Side-chain changes in a minibinder for an AraC-type DNA-binding protein

The target is an AraC-type DNA-binding protein from Bacillota.

Target sequence: MEIIKCLNNAIDYIENNLDSNLNIDEISKAAFTSRYHFQRVFHALTGFTLTEYIRNRRLTLAAEAILSKDLKIVDIALKYGYESPDAFTKAFQRLHGNSVSIKKRQYKN

Starting binder sequence: PSEAEKFLKESVEFYIGIVARNAKGNEKLKKFLEKIKEVYEKTTPEEFIDYLVEVENPDPLLKAIAIRIKKEFLKMKKEEAAQ

The predicted pose of the binder on its target:
Amino acid sequence: MEIIKCLNNAIDYIENNLDSNLNIDEISKAAFTSRYHFQRVFHALTGFTLTEYIRNRRLTLAAEAILSKDLKIVDIALKYGYESPDAFTKAFQRLHGNSVSIKKRQYKN
Amino acid sequence: PSEAEKFLKESVEFYIGIVARNAKGNEKLKKFLEKIKEVYEKTTPEEFIDYLVEVENPDPLLKAIAIRIKKEFLKMKKEEAAQ
Repeated sequence: MEIIKCLNNAIDYIENNLDSNLNIDEISKAAFTSRYHFQRVFHALTGFTLTEYIRNRRLTLAAEAILSKDLKIVDIALKYGYESPDAFTKAFQRLHGNSVSIKKRQYKN
Repeated sequence: PSEAEKFLKESVEFYIGIVARNAKGNEKLKKFLEKIKEVYEKTTPEEFIDYLVEVENPDPLLKAIAIRIKKEFLKMKKEEAAQ
């Protein structure tokens, strides 16, 4: 119960700061103050580290910006810390099973 | 309600909240959210978590979370029955 409230607070903080610098200490402070306990419970309940969750969320938002706003992959990949457009495309395909190009055609149609 | 049942109810509501936040700007996840909210209204939390584990899930992260919630609920239930 209290831990679920802490998880909700952490998710709210993450979601409001996905396009900025996030660190685990700030997330833990927003949630409950003990980073070791919080991270352990988050992983136990979700199967993901905080870093993995943030990466997946950023990837989804970056893909949405490319698909709906017609922004270039290279610009978005750099904004979210990918070393290259290829690295972004591979991460996207691993998570969603489709390339960004295929998804872009489906989204516009 | 038992501690396991309370955990499950809170966890499935947390799950729906995660889906809602992930669905922002994602039409496939918005449709998924609407579908699972309808099912939640018609089921108990136990029926709902069974549904979430079995339903075709558009996001591997969301599938993994549902499986973990069910696993933890069953563990708590087994521990309560052993007391």

Every structure and every shift in binding described here is a computed prediction, not a measurement.

1. The first trial makes Gly25Lys in a binder loop, where the glycine has no steady contact with the target. Is this variant a weaker or stronger partner than the starting design? Apparently neither, as predicted binding is about the same. Lys25 also finds no lasting partner, probably because the position lies too far from the target, although binder Arg21 gains a hydrogen bond to target Asn8. The starting design remains the baseline.

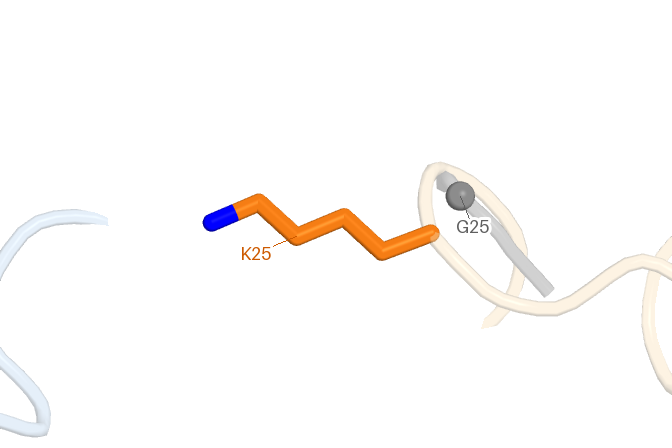
Binder change Gly25Lys, with no target residue near enough to draw; close-ups show the old side chain in gray, the new one in orange and any target residues in blue. Each close-up shows one of several predicted models, with close polar atoms joined by dashes; a bond that most other predictions lack is treated as absent in the text.

2. Binder Glu10, in helix 1, only grazes target Ile4, and binder Lys24, in a loop, has no steady partner. Does combining Glu10Leu with Lys24Arg help or hurt? It helps, with a large gain in predicted binding. Leu10 rests against target Ile3 and Ile4, and Arg24 forms a salt bridge with target Asp12. Elsewhere, binder Ile18 settles onto target Tyr53, while binder Arg68 meets target Phe48 and hydrogen-bonds to the backbone of Gly47. Leucine plausibly suits two nonpolar isoleucines better than a carboxylate does, and arginine's broad, charged tip pairs well with aspartate, but neither change can be credited alone. Both are carried into the new baseline.

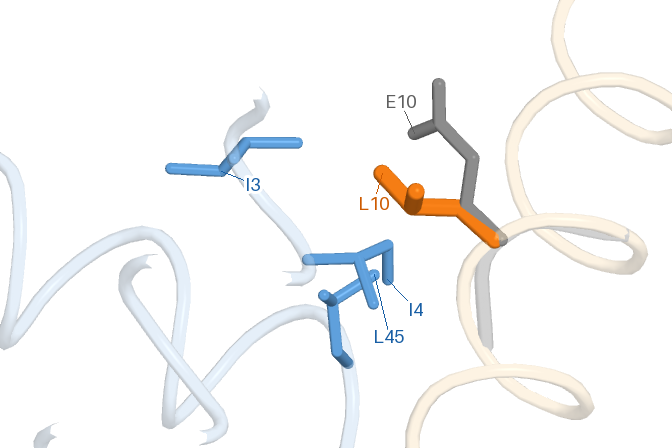
Binder change Glu10Leu beside target Ile3, Ile4 and Leu45, with the old binder laid onto the new pose.

3. In binder helix 1, Glu13 has no steady contact, while Asn22 hydrogen-bonds to target Tyr53 and lies against Arg57. Does binding go up, go down or stay flat with Glu13Arg and Asn22Tyr? Down, and steeply, in the prediction. Arg13 just brushes target Met1 and Ile4. Tyr22 still meets target Arg57 but lacks the hydrogen bond, and binder Ile18 comes away from target Tyr53. The ring may be too bulky for the asparagine's place, though the two changes cannot be separated. Neither is kept.

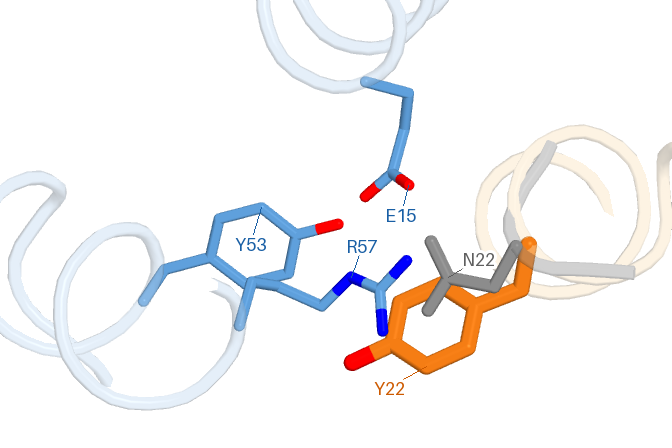
Binder change Asn22Tyr with target Glu15, Tyr53 and Arg57.

4. Binder Leu61, in helix 4, nestles among target Phe48, Tyr53, Asn56 and Arg57. What is the verdict on Leu61Trp? Unfavourable, with much weaker predicted binding. The variant cannot be placed reliably on the target, so its contacts are unknown. Tryptophan is also hydrophobic, which suggests that the trouble is shape: a broad, rigid ring may not fit where leucine does. Leu61 stays.

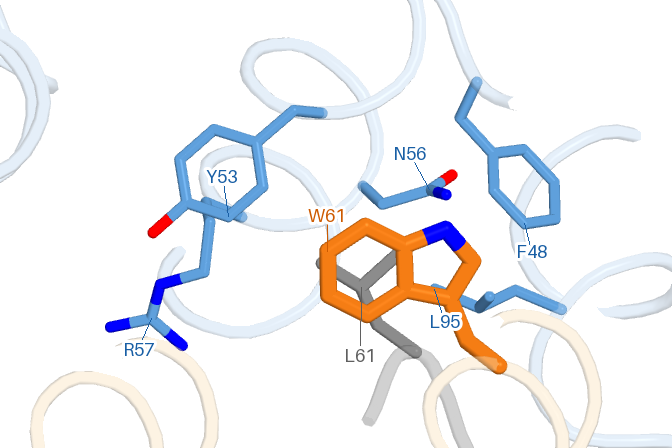
Binder change Leu61Trp with target Phe48, Tyr53, Asn56, Arg57 and Leu95.

5. In binder helix 1, Phe14 covers target Leu7, Ile11, Phe42, Leu45 and Thr46. Binder Arg21 runs along target Asn8, Ile11 and Asp12, forming a salt bridge with the last. If we make Phe14Trp and Arg21Ile, do we lose affinity? Yes, predicted affinity falls sharply, and no dependable complex emerges. The larger ring may crowd the hydrophobic patch, and isoleucine cannot form the salt bridge. Either could account for the loss, and both are dropped.

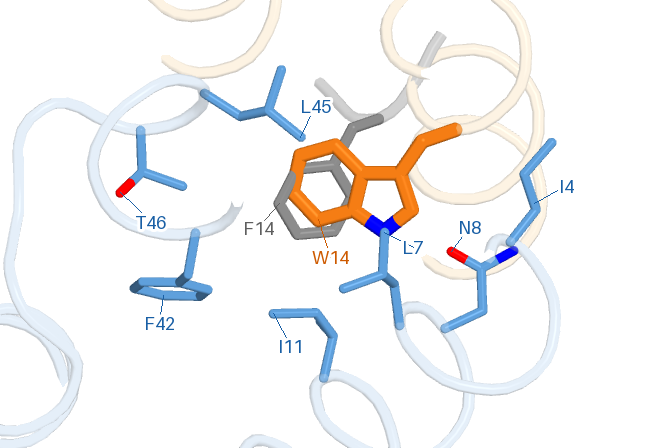
Binder change Phe14Trp with target Ile4, Leu7, Asn8, Ile11, Phe42, Leu45 and Thr46.

6. This trial pairs Asn22Leu with Leu61Gln. Both original binder residues contact target Tyr53 and Arg57, and the leucine also reaches target Phe48 and Asn56. Is the variant a weaker or stronger partner? Far weaker, the prediction indicates, and its position on the target is uncertain. Leucine at 22 has no side-chain group to hydrogen-bond with target Tyr53, while glutamine at 61 brings a polar amide to a partly aromatic site. One or both mismatches may be responsible, and the baseline stands.

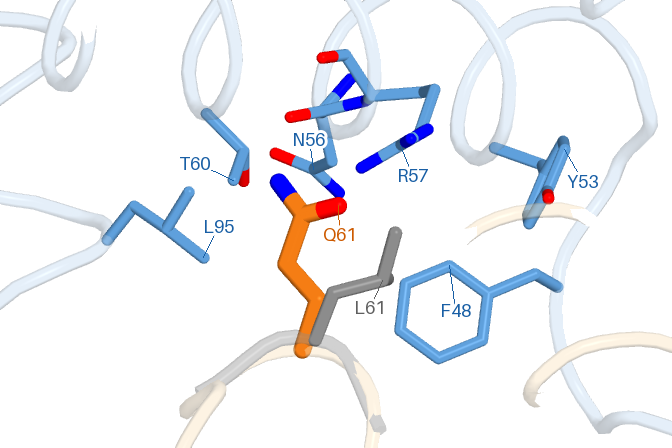
Binder change Leu61Gln, laid onto the earlier pose, with target Phe48, Tyr53, Asn56, Arg57, Thr60 and Leu95.

7. Binder Arg24 reaches from its loop to form a salt bridge with target Asp12. Does Arg24Ile help or hurt? It hurts predicted binding badly. Ile24 makes no lasting contact, and binder Ile18 loses its hold on target Tyr53. A short, uncharged side chain cannot pair with aspartate, so this single change suggests that the arginine matters in its own right. Arg24 is retained.

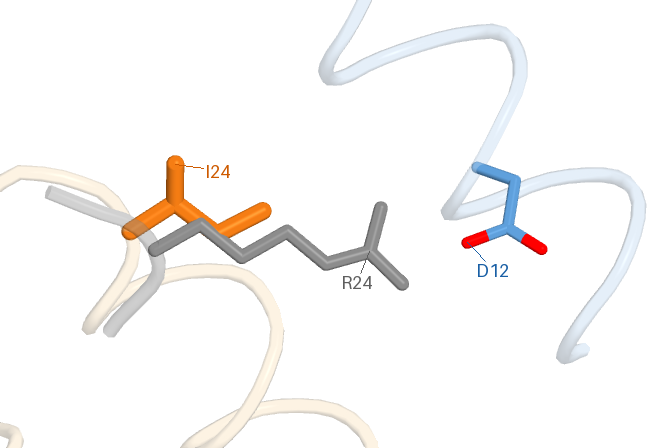
Binder change Arg24Ile with target Asp12.

8. Binder Glu13 has no steady partner, whereas its neighbour Phe14 sits on the patch around target Leu7, Ile11 and Phe42. Up, down or flat: how do Glu13Asn and Phe14Tyr together affect binding? Down, by a wide computed margin. The modelled arrangement is too uncertain to yield contacts. A reasonable suspect is tyrosine's hydroxyl, which is costly to bury among nonpolar side chains, but asparagine is a poor helix former and may contribute. Both changes are discarded.

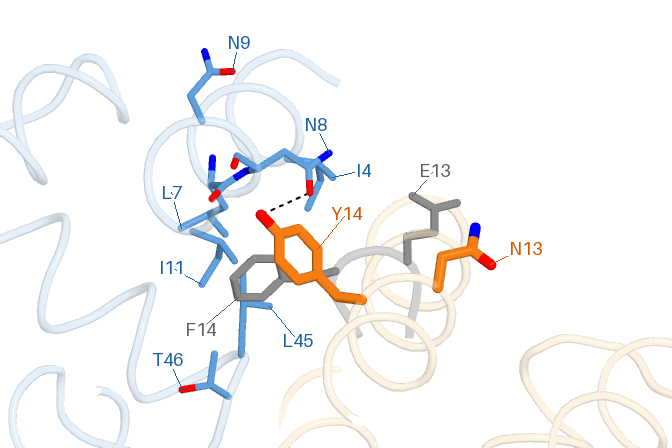
Binder changes Phe14Tyr and Glu13Asn with target Ile4, Leu7, Asn8, Asn9, Ile11, Leu45 and Thr46.

9. Binder Ile65, one turn along helix 4 from Leu61, presses against target Thr46, Phe48 and Tyr53. What is the verdict on Ile65Ser? Strongly unfavourable for predicted binding, with no trustworthy placement of the binder. Serine is small and polar, so it probably leaves bare the aromatic surface that isoleucine covers. The baseline keeps Ile65.

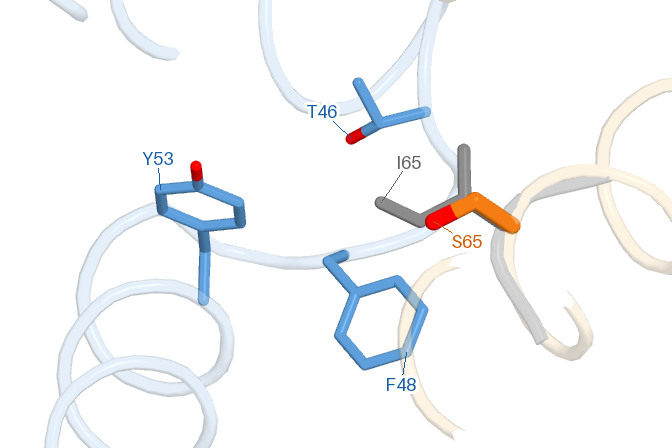
Binder change Ile65Ser, laid onto the earlier pose, with target Thr46, Phe48 and Tyr53.

10. Binder Arg21 lies across target Asn8 and Ile11 and pairs with Asp12, while binder Ile69, in helix 4, only skims target Leu45. If we make Arg21Asp and Ile69Val, do we lose affinity? Yes, a great deal of it is predicted to go, and the geometry of the complex is left in doubt. Putting a negative charge near target Asp12 seems a likelier cause than trimming a marginal contact, though this trial does not isolate it. Neither change goes forward.

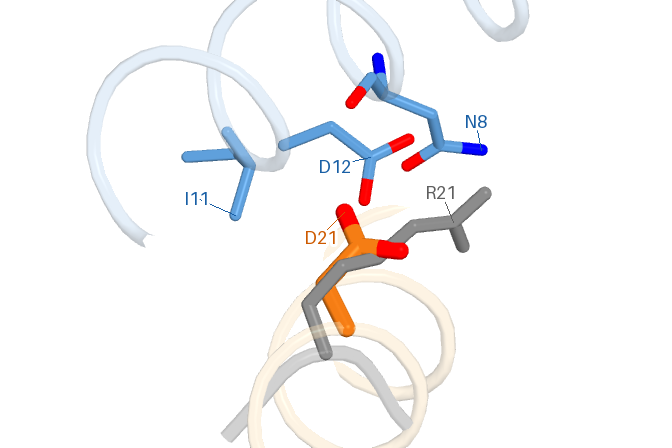
Binder change Arg21Asp, laid onto the earlier pose, with target Asn8, Ile11 and Asp12.

11. Binder Ser11, in helix 1, hydrogen-bonds to the backbone of target Leu45. Is the Ser11Phe variant a weaker or stronger partner? Much weaker, as modelled. Phe11 leans on target Leu45 but cannot make the hydrogen bond, and binder Phe7, Phe14 and Ile18 lose touch with target Leu45, Phe42 and Tyr53, respectively. Binder Arg24 gains a hydrogen bond to target Asn16, and binder Arg68 gains one to the backbone of target Ala44, along with a contact to Thr46. The ring appears to wedge the interface out of its close fit, so Ser11 stays.

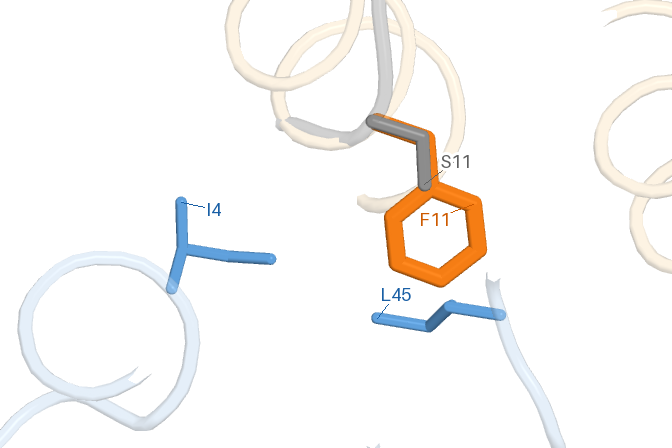
Binder change Ser11Phe beside target Ile4 and Leu45, with the old binder laid onto the new pose.

12. Binder Phe14 occupies the patch around target Leu7 and Phe42, and binder Leu61 the one around target Phe48 and Tyr53. Does Phe14Tyr with Leu61His help or hurt? It hurts, leaving predicted binding far weaker and the binder without a well-defined position. Each change adds polar atoms at a site that seems to prefer hydrocarbon. Tyr14 has now appeared in two poor variants, but never alone, so its share remains uncertain. The baseline is unchanged.

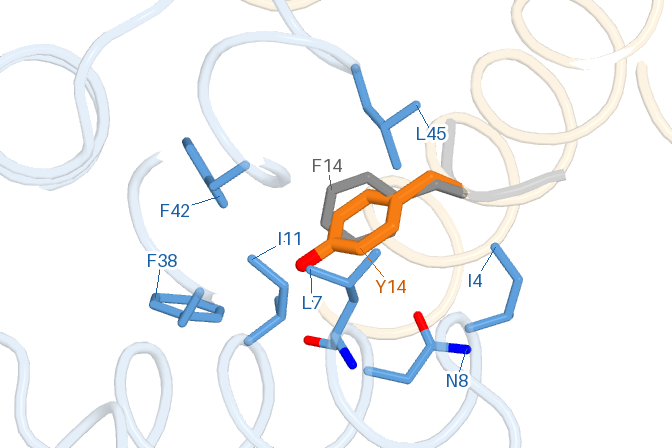
Binder change Phe14Tyr, laid onto the earlier pose, with target Ile4, Leu7, Asn8, Ile11, Phe38, Phe42 and Leu45.

13. Ile65Val removes one carbon from the binder side chain that meets target Thr46, Phe48 and Tyr53. Is binding up, down or flat? Down, and the predicted drop is large. No reliable structure is available to show why. Valine keeps isoleucine's nonpolar, branched character, so, taken with the serine result, the loss suggests that this site needs the longer side chain's reach. The change is dropped.

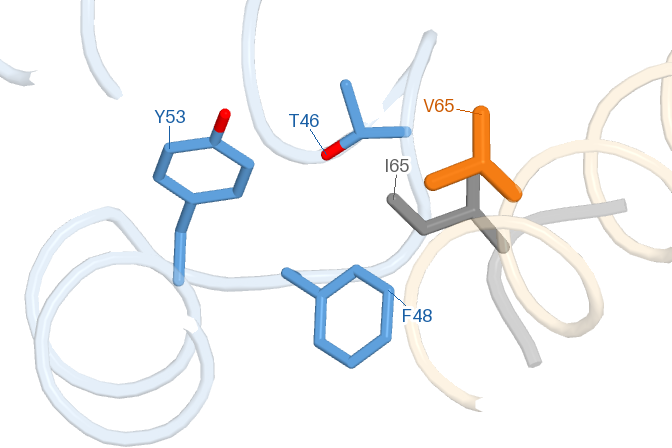
Binder change Ile65Val with target Thr46, Phe48 and Tyr53.

14. Binder Phe7, early in helix 1, rests on target Leu45. What is the verdict on Phe7Leu? Favourable: predicted binding improves. The new leucine keeps that contact, and binder Ser11, Glu13 and Ile69 now fit against target Leu45, Ile4 and Thr46, respectively. A smaller hydrophobic side chain may let the neighbouring parts of both helices sit more snugly on the target. Phe7Leu joins Glu10Leu and Lys24Arg in the baseline.

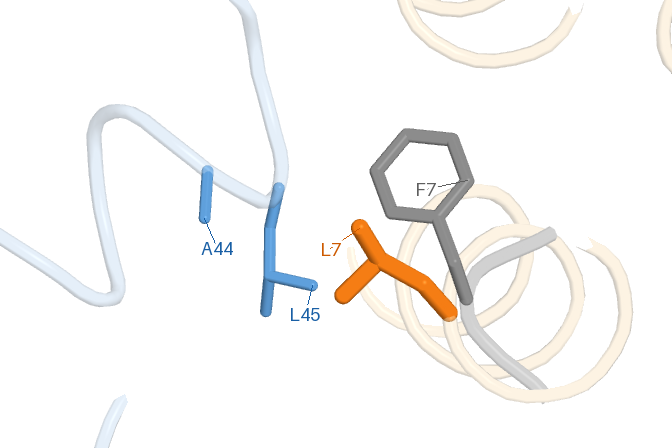
Binder change Phe7Leu with target Ala44 and Leu45.

15. In this baseline, binder Asn22 hydrogen-bonds to target Tyr53 and lies against target Arg57, with which it also shares a backbone hydrogen bond. If we make Asn22Trp, do we lose affinity? Yes, computed affinity falls a long way. Trp22 touches target Glu15, Tyr53 and Arg57 and hydrogen-bonds to the first two. However, the backbone hydrogen bond disappears, and binder Glu13 and Ile18 part from target Ile4 and Tyr53, respectively. The large ring probably makes its local contacts at the expense of the wider fit, and it is not kept.

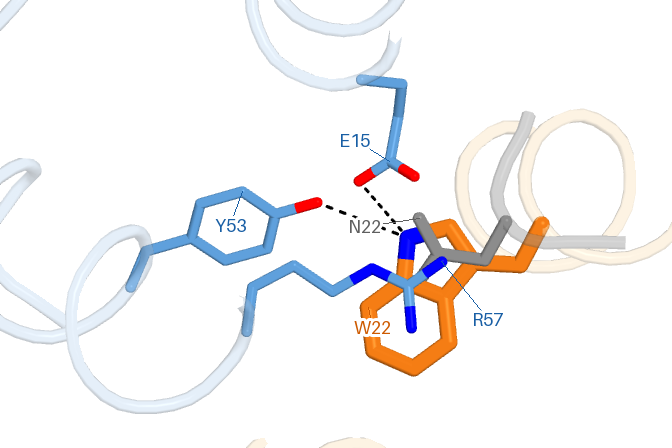
Binder change Asn22Trp with target Glu15, Tyr53 and Arg57.

16. Binder Leu61 and Ile65 jointly cover target Phe48 and Tyr53 from helix 4. Is a variant with Leu61Thr and Ile65His a weaker or stronger partner? It is expected to be far weaker, and how it would sit on the target is unclear. Threonine is shorter and more polar than leucine, and histidine puts a flat, polar ring in place of a branched hydrocarbon. Together they likely spoil the hydrophobic face of this helix. Neither is adopted.

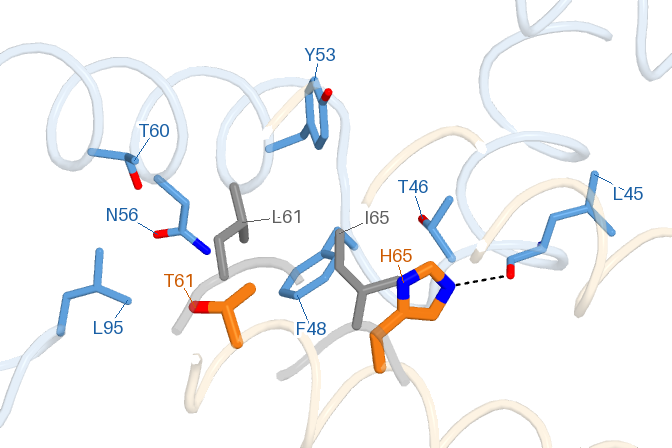
Binder changes Leu61Thr and Ile65His with target Leu45, Thr46, Phe48, Tyr53, Asn56, Thr60 and Leu95.

17. Along binder helix 1, Leu10 now contacts target Ile4, and binder Ile18 spans target Ile11 and Tyr53. Does Leu10Asp with Ile18Thr help or hurt? It hurts severely in the prediction. Asp10 still meets target Ile4, but Thr18 keeps only a glancing contact with target Tyr53. Binder Ser11 loses both its hydrogen bond and its packing with target Leu45, and binder Glu13 leaves target Ile4, although binder Arg68 picks up target Thr46. Both changes offer polar groups to a largely nonpolar surface, which plausibly loosens helix 1. The baseline holds.

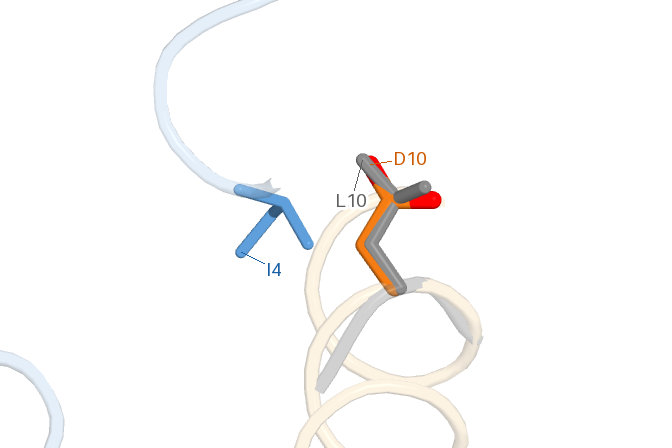
Binder change Leu10Asp beside target Ile4, with the old binder laid onto the new pose.

18. Asn22Asp preserves the size of the binder residue that hydrogen-bonds with target Tyr53 and Arg57, but gives it a negative charge. Does binding move up, move down or stay flat? Down, with a large predicted loss. Asp22 stays against target Arg57 and forms a salt bridge with it, yet also sits close to the negative target Glu15. Both earlier hydrogen bonds are gone, as is the contact between binder Glu13 and target Ile4. Repulsion and lost hydrogen bonding seem to outweigh the new charge pair, so Asn22 stays.

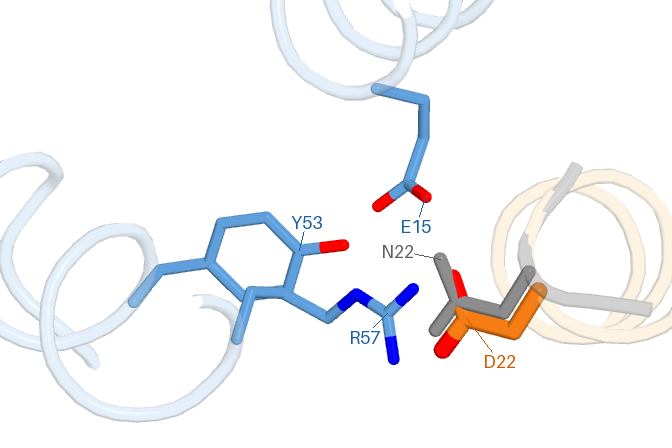
Binder change Asn22Asp with target Glu15, Tyr53 and Arg57.

The best design of the series is the variant from trial 14, which carries Phe7Leu, Glu10Leu and Lys24Arg. It is predicted to bind far better than the starting design, and its interface is modelled with confidence.

Final binder sequence: PSEAEKLLKLSVEFYIGIVARNARGNEKLKKFLEKIKEVYEKTTPEEFIDYLVEVENPDPLLKAIAIRIKKEFLKMKKEEAAQ

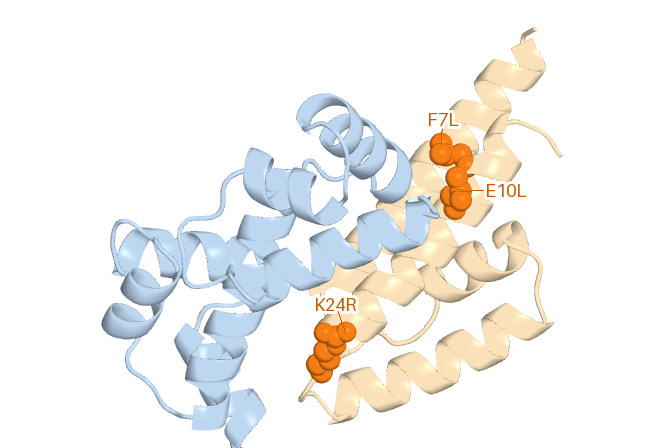
The whole final complex, with the target in pale blue, the binder in pale orange and the side chains that differ from the start as orange spheres.

The predictions favour a binder with closely fitted hydrophobic side chains on two helices. On helix 1, Phe14 covers target Leu7, Ile11, Phe42, Leu45 and Thr46. Around it, binder Leu7 meets target Leu45, binder Leu10 meets target Ile4, and binder Ile18 links target Ile11 and Tyr53. On helix 4, Leu61 and Ile65 cover target Phe48 and Tyr53, supported by binder Pro60, Ala64 and Ile69. Size matters as well as hydrophobicity: leucine does better than phenylalanine at 7 and much better than tryptophan at 61, while isoleucine does much better than valine at 65.

Around this core, the predictions favour arginines at binder positions 21 and 24, facing target Asp12. Binder Arg68 also pairs with target Glu52, though no trial tests it. Small, neutral hydrogen-bonding residues suit the remaining key positions, with serine at 11 for the backbone of target Leu45 and asparagine at 22 for target Tyr53 and Arg57. The changes to avoid are bulky rings at binder positions 11, 22 and 61, a negative charge at 22, a shorter side chain at 65 and loss of the charge at 24. On the less direct evidence of paired changes, it is also best to keep Phe14 and Arg21 and to avoid polar residues at 10, 18 and 61.